A methionine, lying just before a helix gives way to a loop, marked one edge of a largely hydrophobic site on the target, an excisionase family DNA binding protein from Actinomycetes. The binder was a 118-residue nanobody. All structures and binding outcomes described here were estimated by computation, and none was measured.

Target sequence: MSDDIERLLTISDLSTMLGVPVDTLYGWRHRGEGPQGYRIGRHVRYRRAAVETWLAGRLDVRGG

Starting nanobody: EVQLVESGGGLVQPGGSLRLSCAASDYLSRFNVVGWYRQAPGKGREFVAAILSSGLTVYADSVKGRFTISRDNSKNTVYLQMNSLRAEDTAVYYCAAGDLTIFEFDYWGQGTQVTVSS

Predicted starting complex, target first:
Amino acid sequence: MSDDIERLLTISDLSTMLGVPVDTLYGWRHRGEGPQGYRIGRHVRYRRAAVETWLAGRLDVRGG
Amino acid sequence: EVQLVESGGGLVQPGGSLRLSCAASDYLSRFNVVGWYRQAPGKGREFVAAILSSGLTVYADSVKGRFTISRDNSKNTVYLQMNSLRAEDTAVYYCAAGDLTIFEFDYWGQGTQVTVSS
């Protein structure tokens, strides 16, 4: 597996990665619900590891 | 109505391996997420692993490195390869399919028993 995981993800990358529309991601962000993002200028970026950790946590809470 | 059918459970010794299968009656690609949950006696149901329609896989910390989830769309089946099994892995394993946009699993299988005993 490549070590290119250091590249930060855009919201479009996150949409592709999760299979979730960008509008849903903006909604999550607006409500303070979603993976931790970092503002860089006028853009938001995400670390892949943070997205994966957040997702595992959400699936665990909902499933039991 | 979508039906999920688990198979592959059984009795195995510690350190052993099992592969669970979850066969769907409809295209798995219609579900944004398919996952495995398990429930041991006297405990709540806990998350084990999930695979997203994008191919992303996610694991609970307790199974990371030992379990591998995969999907074969041509067979409408999701697999859970369980290696290095331990007594604490003993549980009924459930396949579930759903939608991450609302974090709901609308479809659940009936479960398959995995027992790890020396």

Numbering runs sequentially along each chain and follows no antibody scheme. Initially, the nanobody's CDR1 and CDR2 met the target around Met17 to Gly19, while CDR2, CDR3 and the framework lay against the target helix carrying Leu55 and Leu59. Each variant was built on, and compared with, the best design so far, termed the working design. Mutations always refer to the nanobody.

The first variant combined Leu52→Met in CDR2 with Leu100→Tyr in CDR3. Both leucines had touched target Leu55, and Leu52 also met target Leu18. The pair was predicted to be strongly affinity-reducing. No reliable complex emerged, perhaps because the longer side chains fitted poorly where compact, branched ones had sat.

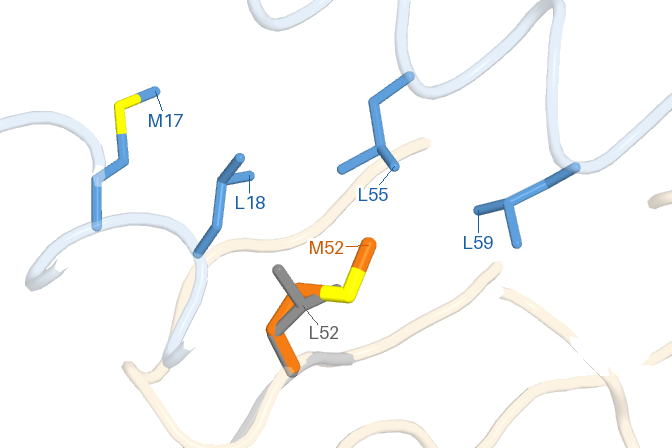
Leu52→Met overlaid on the earlier pose near target Met17, Leu18, Leu55 and Leu59, with the old side chain gray, the new one orange and target residues blue. Here and below, any dashes link polar atoms that lie close in one sampled model; only those that persist from model to model count as bonds in the text.

Thr101→Arg and Phe103→Met both altered CDR3. Thr101 had grazed target Val20, Pro21, Thr24 and Trp28, whereas Phe103 lay against target Trp28, Trp54, Leu55, Arg58 and Leu59. According to the calculations, the exchange appeared neutral. Arg101 settled on target Val20 and Pro21, and Met103 on target Arg58 and Arg62, with a backbone hydrogen bond to the latter. These gains may have offset the lost aromatic packing.

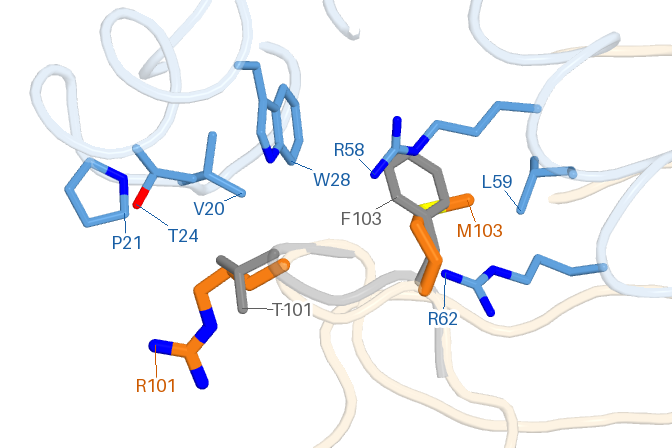
Thr101→Arg and Phe103→Met near target Val20, Pro21, Arg58 and Arg62.

Leu56→Asn replaced a CDR2 residue resting on target Met17 and Glu52, while Phe103→Glu removed the ring beside the target's tryptophans. Bearing these substitutions, the nanobody was expected to bind far less strongly. It could not be placed with confidence, plausibly because polar groups are costly to bury against hydrocarbon.

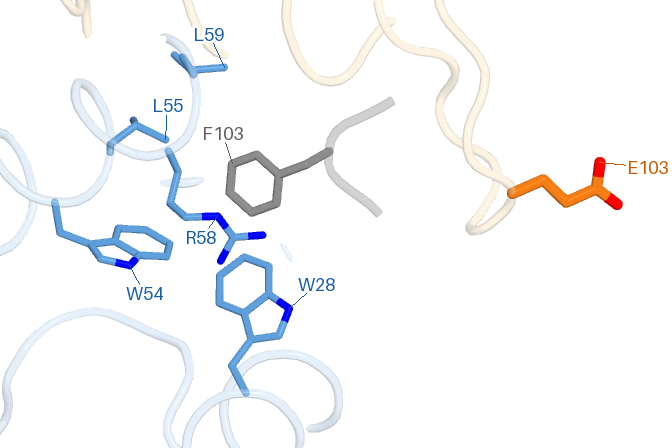
Phe103→Glu overlaid on the earlier pose near target Trp28, Trp54 and Leu55.

Leu100→Met and Thr101→Trp changed neighbours that had, respectively, touched target Leu55 and skimmed the region around target Val20. Of the working design and this variant, the former was by far the better predicted binder. The variant had no dependable pose, so crowding by the bulky indole remained a conjecture.

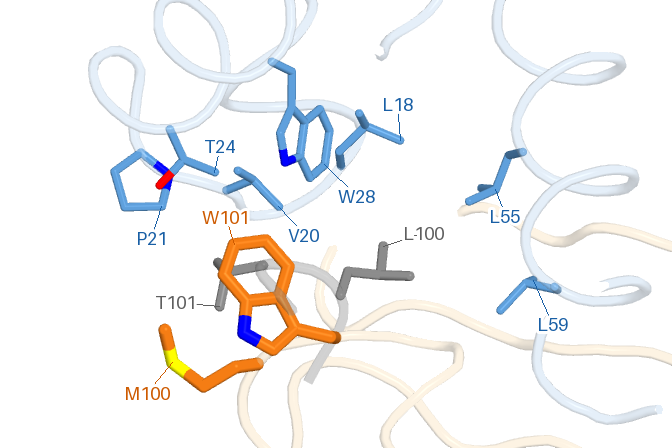
Leu100→Met and Thr101→Trp overlaid on the earlier pose near target Val20, Trp28 and Leu55.

Leu56→Phe, at the contact with target Met17 and Glu52, was paired with Phe105→Met, at a CDR3 contact with target Leu59. The variant showed improved predicted binding and became the working design. Phe56 kept the leucine's partners and added target Arg48 and Leu55, whereas Met105 only brushed target Leu59. Framework Trp108 also reached target Gly63. The broader ring probably covered more of the surface between the target's helices, although neither mutation was tested alone.

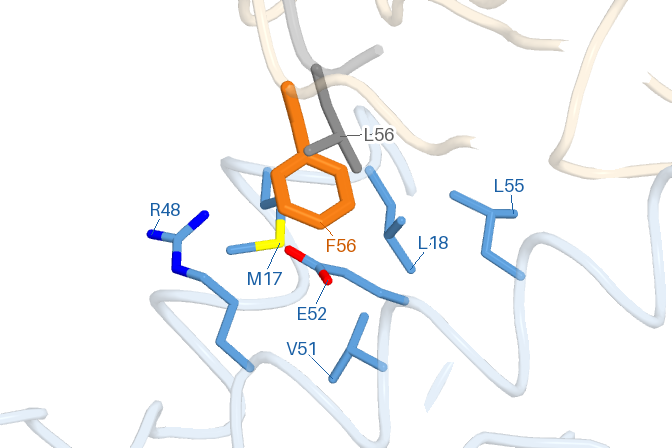
Leu56→Phe near target Met17, Arg48, Glu52 and Leu55.

Val33→Ser altered a CDR1 residue in marginal contact with target Leu59, and Phe56→Tyr added a hydroxyl to the newly installed ring. In the model, this looked like a long step backward. No credible complex formed; the hydroxyl may have lacked a partner, or the serine may have weakened the support for CDR1.

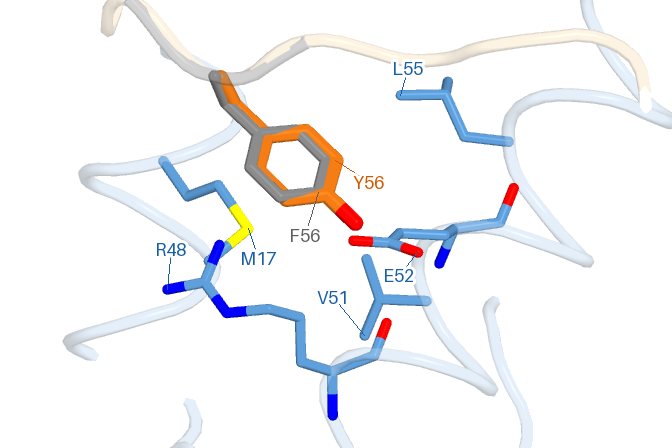
Phe56→Tyr overlaid on the earlier pose near target Met17, Arg48 and Leu55.

Ala50→Ser and Ser54→Phe both lay in CDR2. Ala50 had scarcely reached target Leu59, while Ser54 touched target Met17 and hydrogen-bonded to its backbone. The computed effect was strongly affinity-reducing. Ser50 remained peripheral, and Phe54 lay on target Thr16 and Gly19 without the hydrogen bond. Contacts with target Glu52, Arg62 and Gly63 were lost elsewhere, suggesting a wider disturbance.

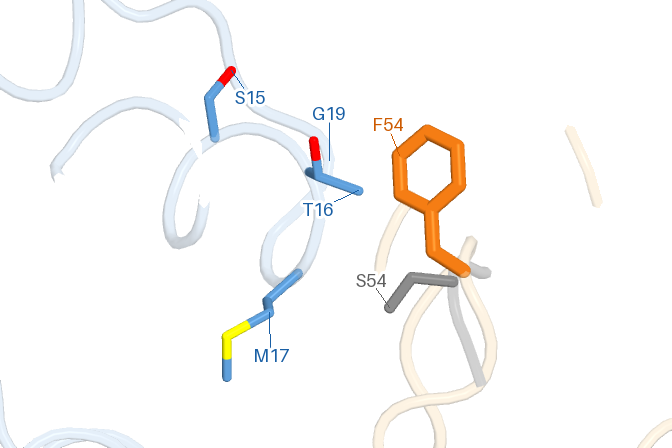
Ser54→Phe near target Thr16, Met17 and Gly19.

Val58→Pro changed a CDR2 residue lying on target Glu52, Leu55 and Ala56, and Thr101→Tyr one now touching target Val20. By the calculations, they appeared to compromise binding severely. Pro58 retained only target Leu55, and framework Tyr37 lost its packing on target Leu59 and Gly63. Tyr101 added target Pro21, and framework Glu46 formed a salt bridge with target Arg62, but neither compensated. Proline, lacking an amide hydrogen, may have distorted its strand.

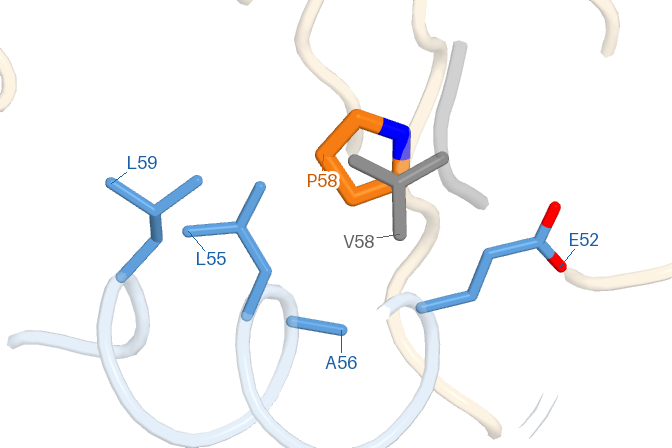
Val58→Pro near target Glu52, Leu55 and Ala56.

Asn32→Arg replaced the CDR1 residue that hydrogen-bonded to the backbone of target Leu18 and Gly19, and Phe56→Arg the ring beside target Met17 and Arg48. So substituted, the nanobody was predicted to bind much less strongly. Its position was unresolved. Arginine was probably too long to reproduce the asparagine's bonds, and at position 56 it risked repulsion from target Arg48.

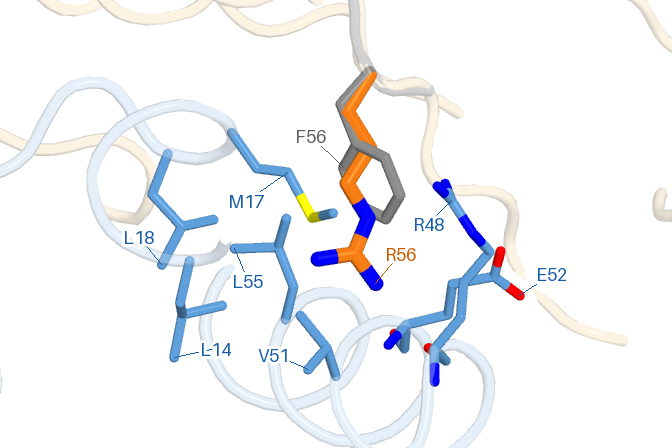
Phe56→Arg overlaid on the earlier pose near target Met17, Arg48 and Glu52.

Thr101→Arg returned, now with Phe103→Ile. The threonine had touched target Val20, and the phenylalanine target Trp28, Trp54, Arg58 and Arg62. Of the two designs, the variant was the better predicted binder, and it became the working design. Arg101 lay on target Val20 and Thr24, while Ile103 merely grazed target Arg62. Leu100 gained packing on target Leu59 and a backbone hydrogen bond to target Arg58, so the benefit may have come from CDR3 settling differently.

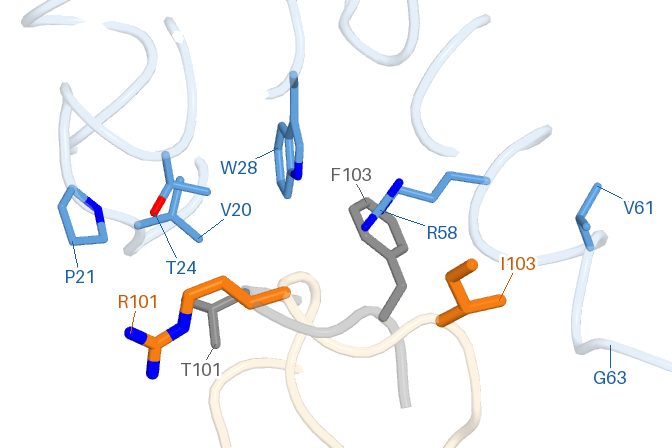
Thr101→Arg and Phe103→Ile near target Val20, Thr24 and Arg58.

Asn32→Leu and Phe56→Glu revisited the hydrogen bonds to target Leu18 and Gly19 and the packing around target Met17. The variant showed greatly reduced binding in the prediction and adopted no convincing pose. A leucine side chain cannot hydrogen-bond, and the glutamate would have placed a like charge near target Glu52.

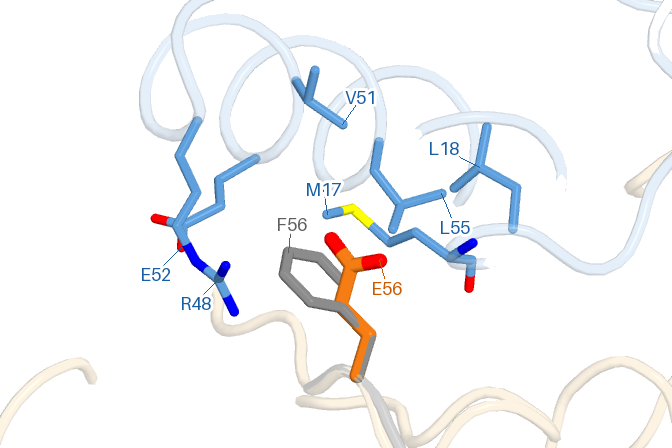
Phe56→Glu overlaid on the earlier pose near target Met17, Glu52 and Leu55.

Ser54→Asn changed the hydrogen-bonding partner of target Met17, and Leu100→Tyr a residue now resting on target Leu18, Leu55 and Leu59. This looked like a step backward in the model. Asn54 bonded to the backbone of target Thr16 and Met17, but Tyr100 made no stable contact, and Arg101 left target Val20 and Thr24. Poor accommodation of the tyrosine seemed the likelier cause, consistent with the first variant.

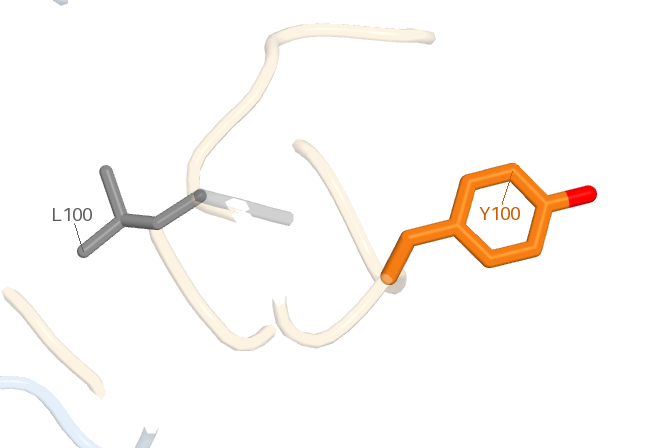
Leu100→Tyr, with the old binder laid onto the new pose and no target residue drawn.

Ser54→Phe and Leu100→Val altered the same contacts, with target Met17 and with the target's leucines. The pair was predicted to be affinity-neutral, and the working design was retained. Phe54 touched only target Gly19, while Val100 kept target Leu55 and the backbone bond to target Arg58. New contacts from Arg101 to target Trp28 and Arg58 may have compensated. The serine's hydrogen bond therefore seemed dispensable in this background.

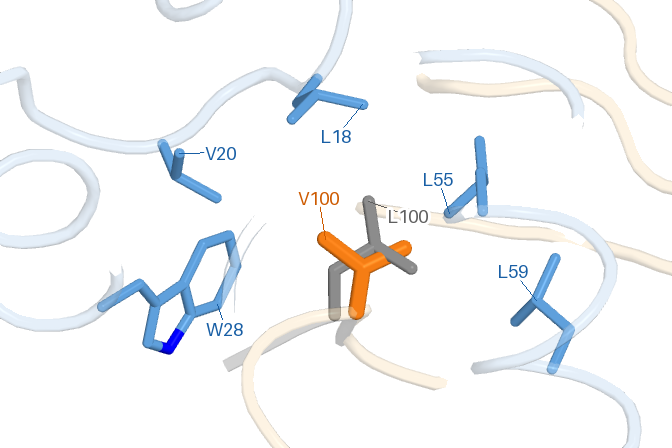
Leu100→Val near target Leu18, Leu55 and Leu59.

Leu52→His and Phe56→Asp replaced the CDR2 residues that together covered target Met17, Leu18 and Leu55. According to the calculations, binding appeared badly compromised. The nanobody took a different pose, with His52 hydrogen-bonded to target Glu52 and Asp56 in a salt bridge with target Arg47. These polar pairings apparently could not replace the hydrophobic packing.

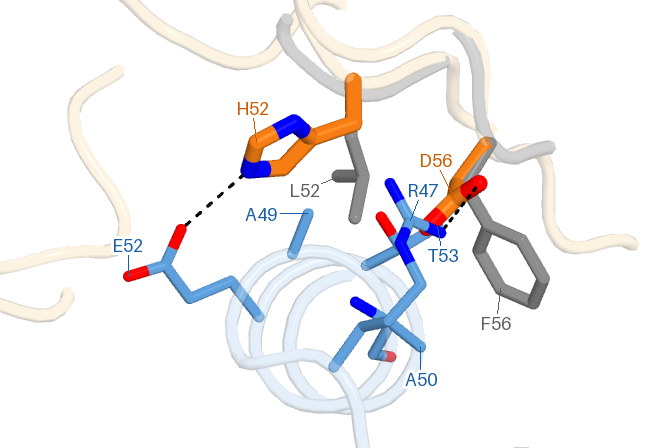
Leu52→His and Phe56→Asp near target Arg47, Glu52 and Thr53, with the old binder laid onto the new pose.

Phe56→Glu, again removing the ring from target Met17 and Leu55, was combined with Ile103→Thr, at a light contact with target Arg62. Bearing both, the nanobody was expected to bind far more weakly. No trustworthy complex was obtained. The recurrence of this result with different accompanying mutations implicated the glutamate, without isolating it.

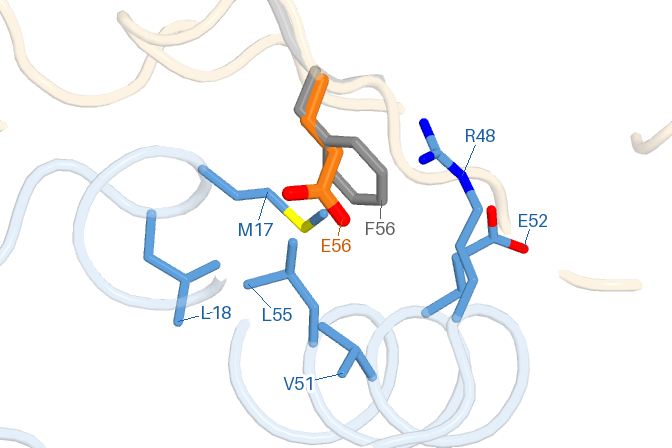
Phe56→Glu overlaid on the earlier pose near target Met17, Arg48 and Leu55.

Ser53→Arg changed a CDR2 residue with no lasting target contact, and Val58→Ala one lying on target Leu55 and Ala56. The better predicted binder of the two designs was the variant, which became the working design. Arg53 likewise made no lasting contact, Ala58 kept both partners, and Phe56 gained target Val51, although Leu100 left target Leu59 and Arg101 left target Thr24. The smaller alanine may have let CDR2 sit closer, but the contacts explained the gain only partly.

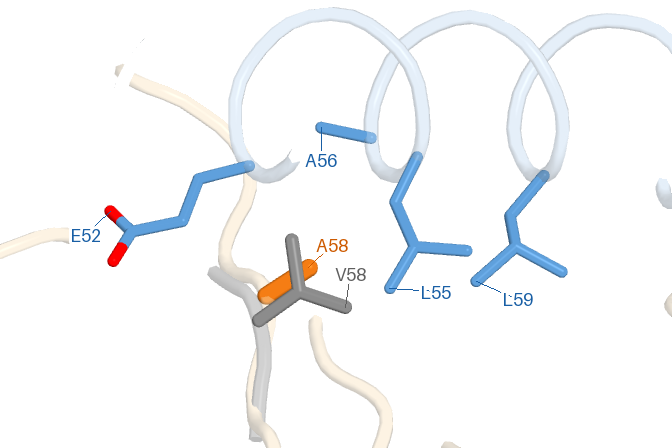
Val58→Ala near target Leu55 and Ala56.

Asn32→Asp and Ser54→Glu placed acids at the positions bonded to the backbone of target Met17, Leu18 and Gly19. The variant showed sharply reduced predicted binding. Asp32 lost steady contact, and Glu54 touched target Met17 and Gly19 without hydrogen-bonding. Backbone carbonyls at a helix end need donors, which carboxylates would probably fail to supply.

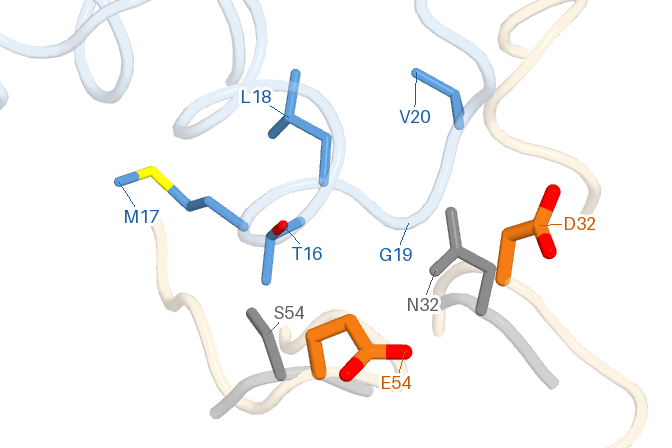
Asn32→Asp and Ser54→Glu near target Met17, Leu18 and Gly19.

Leu52→Tyr enlarged the residue lying on target Leu18 and Leu55, while Ser54→Met removed the hydroxyl beside target Met17. In the model, this looked like a major step backward. The complex could not be confidently modelled. As with methionine and histidine, tyrosine at position 52 may have fitted the target's leucines poorly.

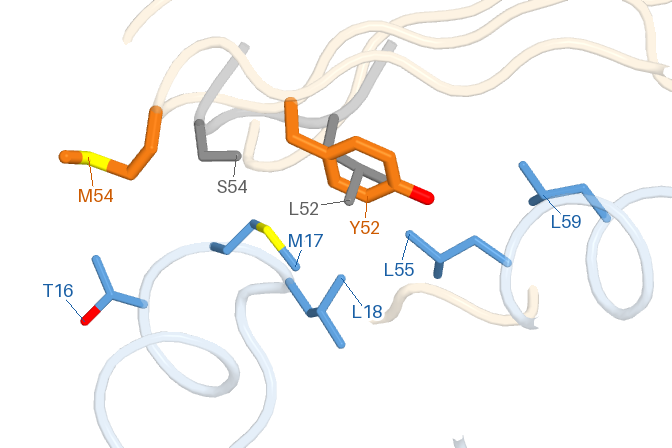
Leu52→Tyr and Ser54→Met overlaid on the earlier pose near target Met17, Leu18 and Leu55.

The best design overall carried Ser53→Arg, Leu56→Phe, Val58→Ala, Thr101→Arg, Phe103→Ile and Phe105→Met, and was predicted to bind far better than the starting nanobody. In its confidently modelled interface, Ile103 lay against target Leu18, Val20, Trp54, Leu55, Arg58 and Leu59, much more extensively than when first introduced.

Final nanobody: EVQLVESGGGLVQPGGSLRLSCAASDYLSRFNVVGWYRQAPGKGREFVAAILRSGFTAYADSVKGRFTISRDNSKNTVYLQMNSLRAEDTAVYYCAAGDLRIIEMDYWGQGTQVTVSS

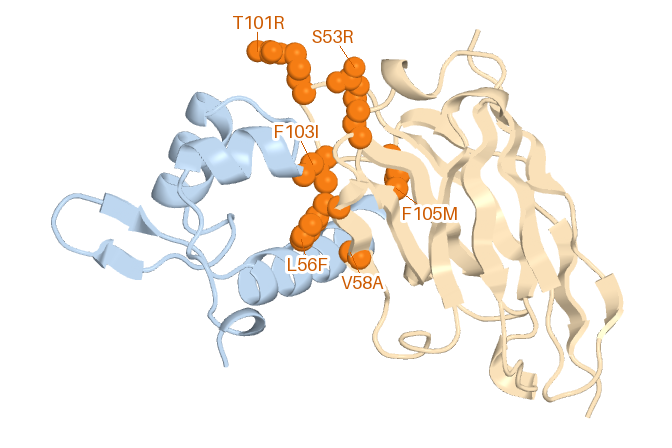
The final complex, with the target pale blue, the nanobody pale orange and side chains differing from the start as orange spheres.

Overall, the predictions favored hydrophobic cover of target Met17, Leu18, Leu55 and Leu59, bordered by hydrogen bonds to the target's backbone. In the nanobody, this meant leucine at 52, phenylalanine at 56, a small alanine at 58, an aliphatic leucine or valine at 100, and isoleucine at 103 alongside arginine at 101. Asn32 and, less strictly, Ser54 bonded to the end of the target's Met17 helix, while framework Tyr37, Arg45 and Phe47 held the stretch from target Ala56 to Gly63. The predictions disfavored polar or charged residues at 56 and 103, the tested replacements of Asn32 and Leu52, proline at 58, and large aromatics at 100 and 101. Because mutations were always made in pairs, each of these preferences remained an inference.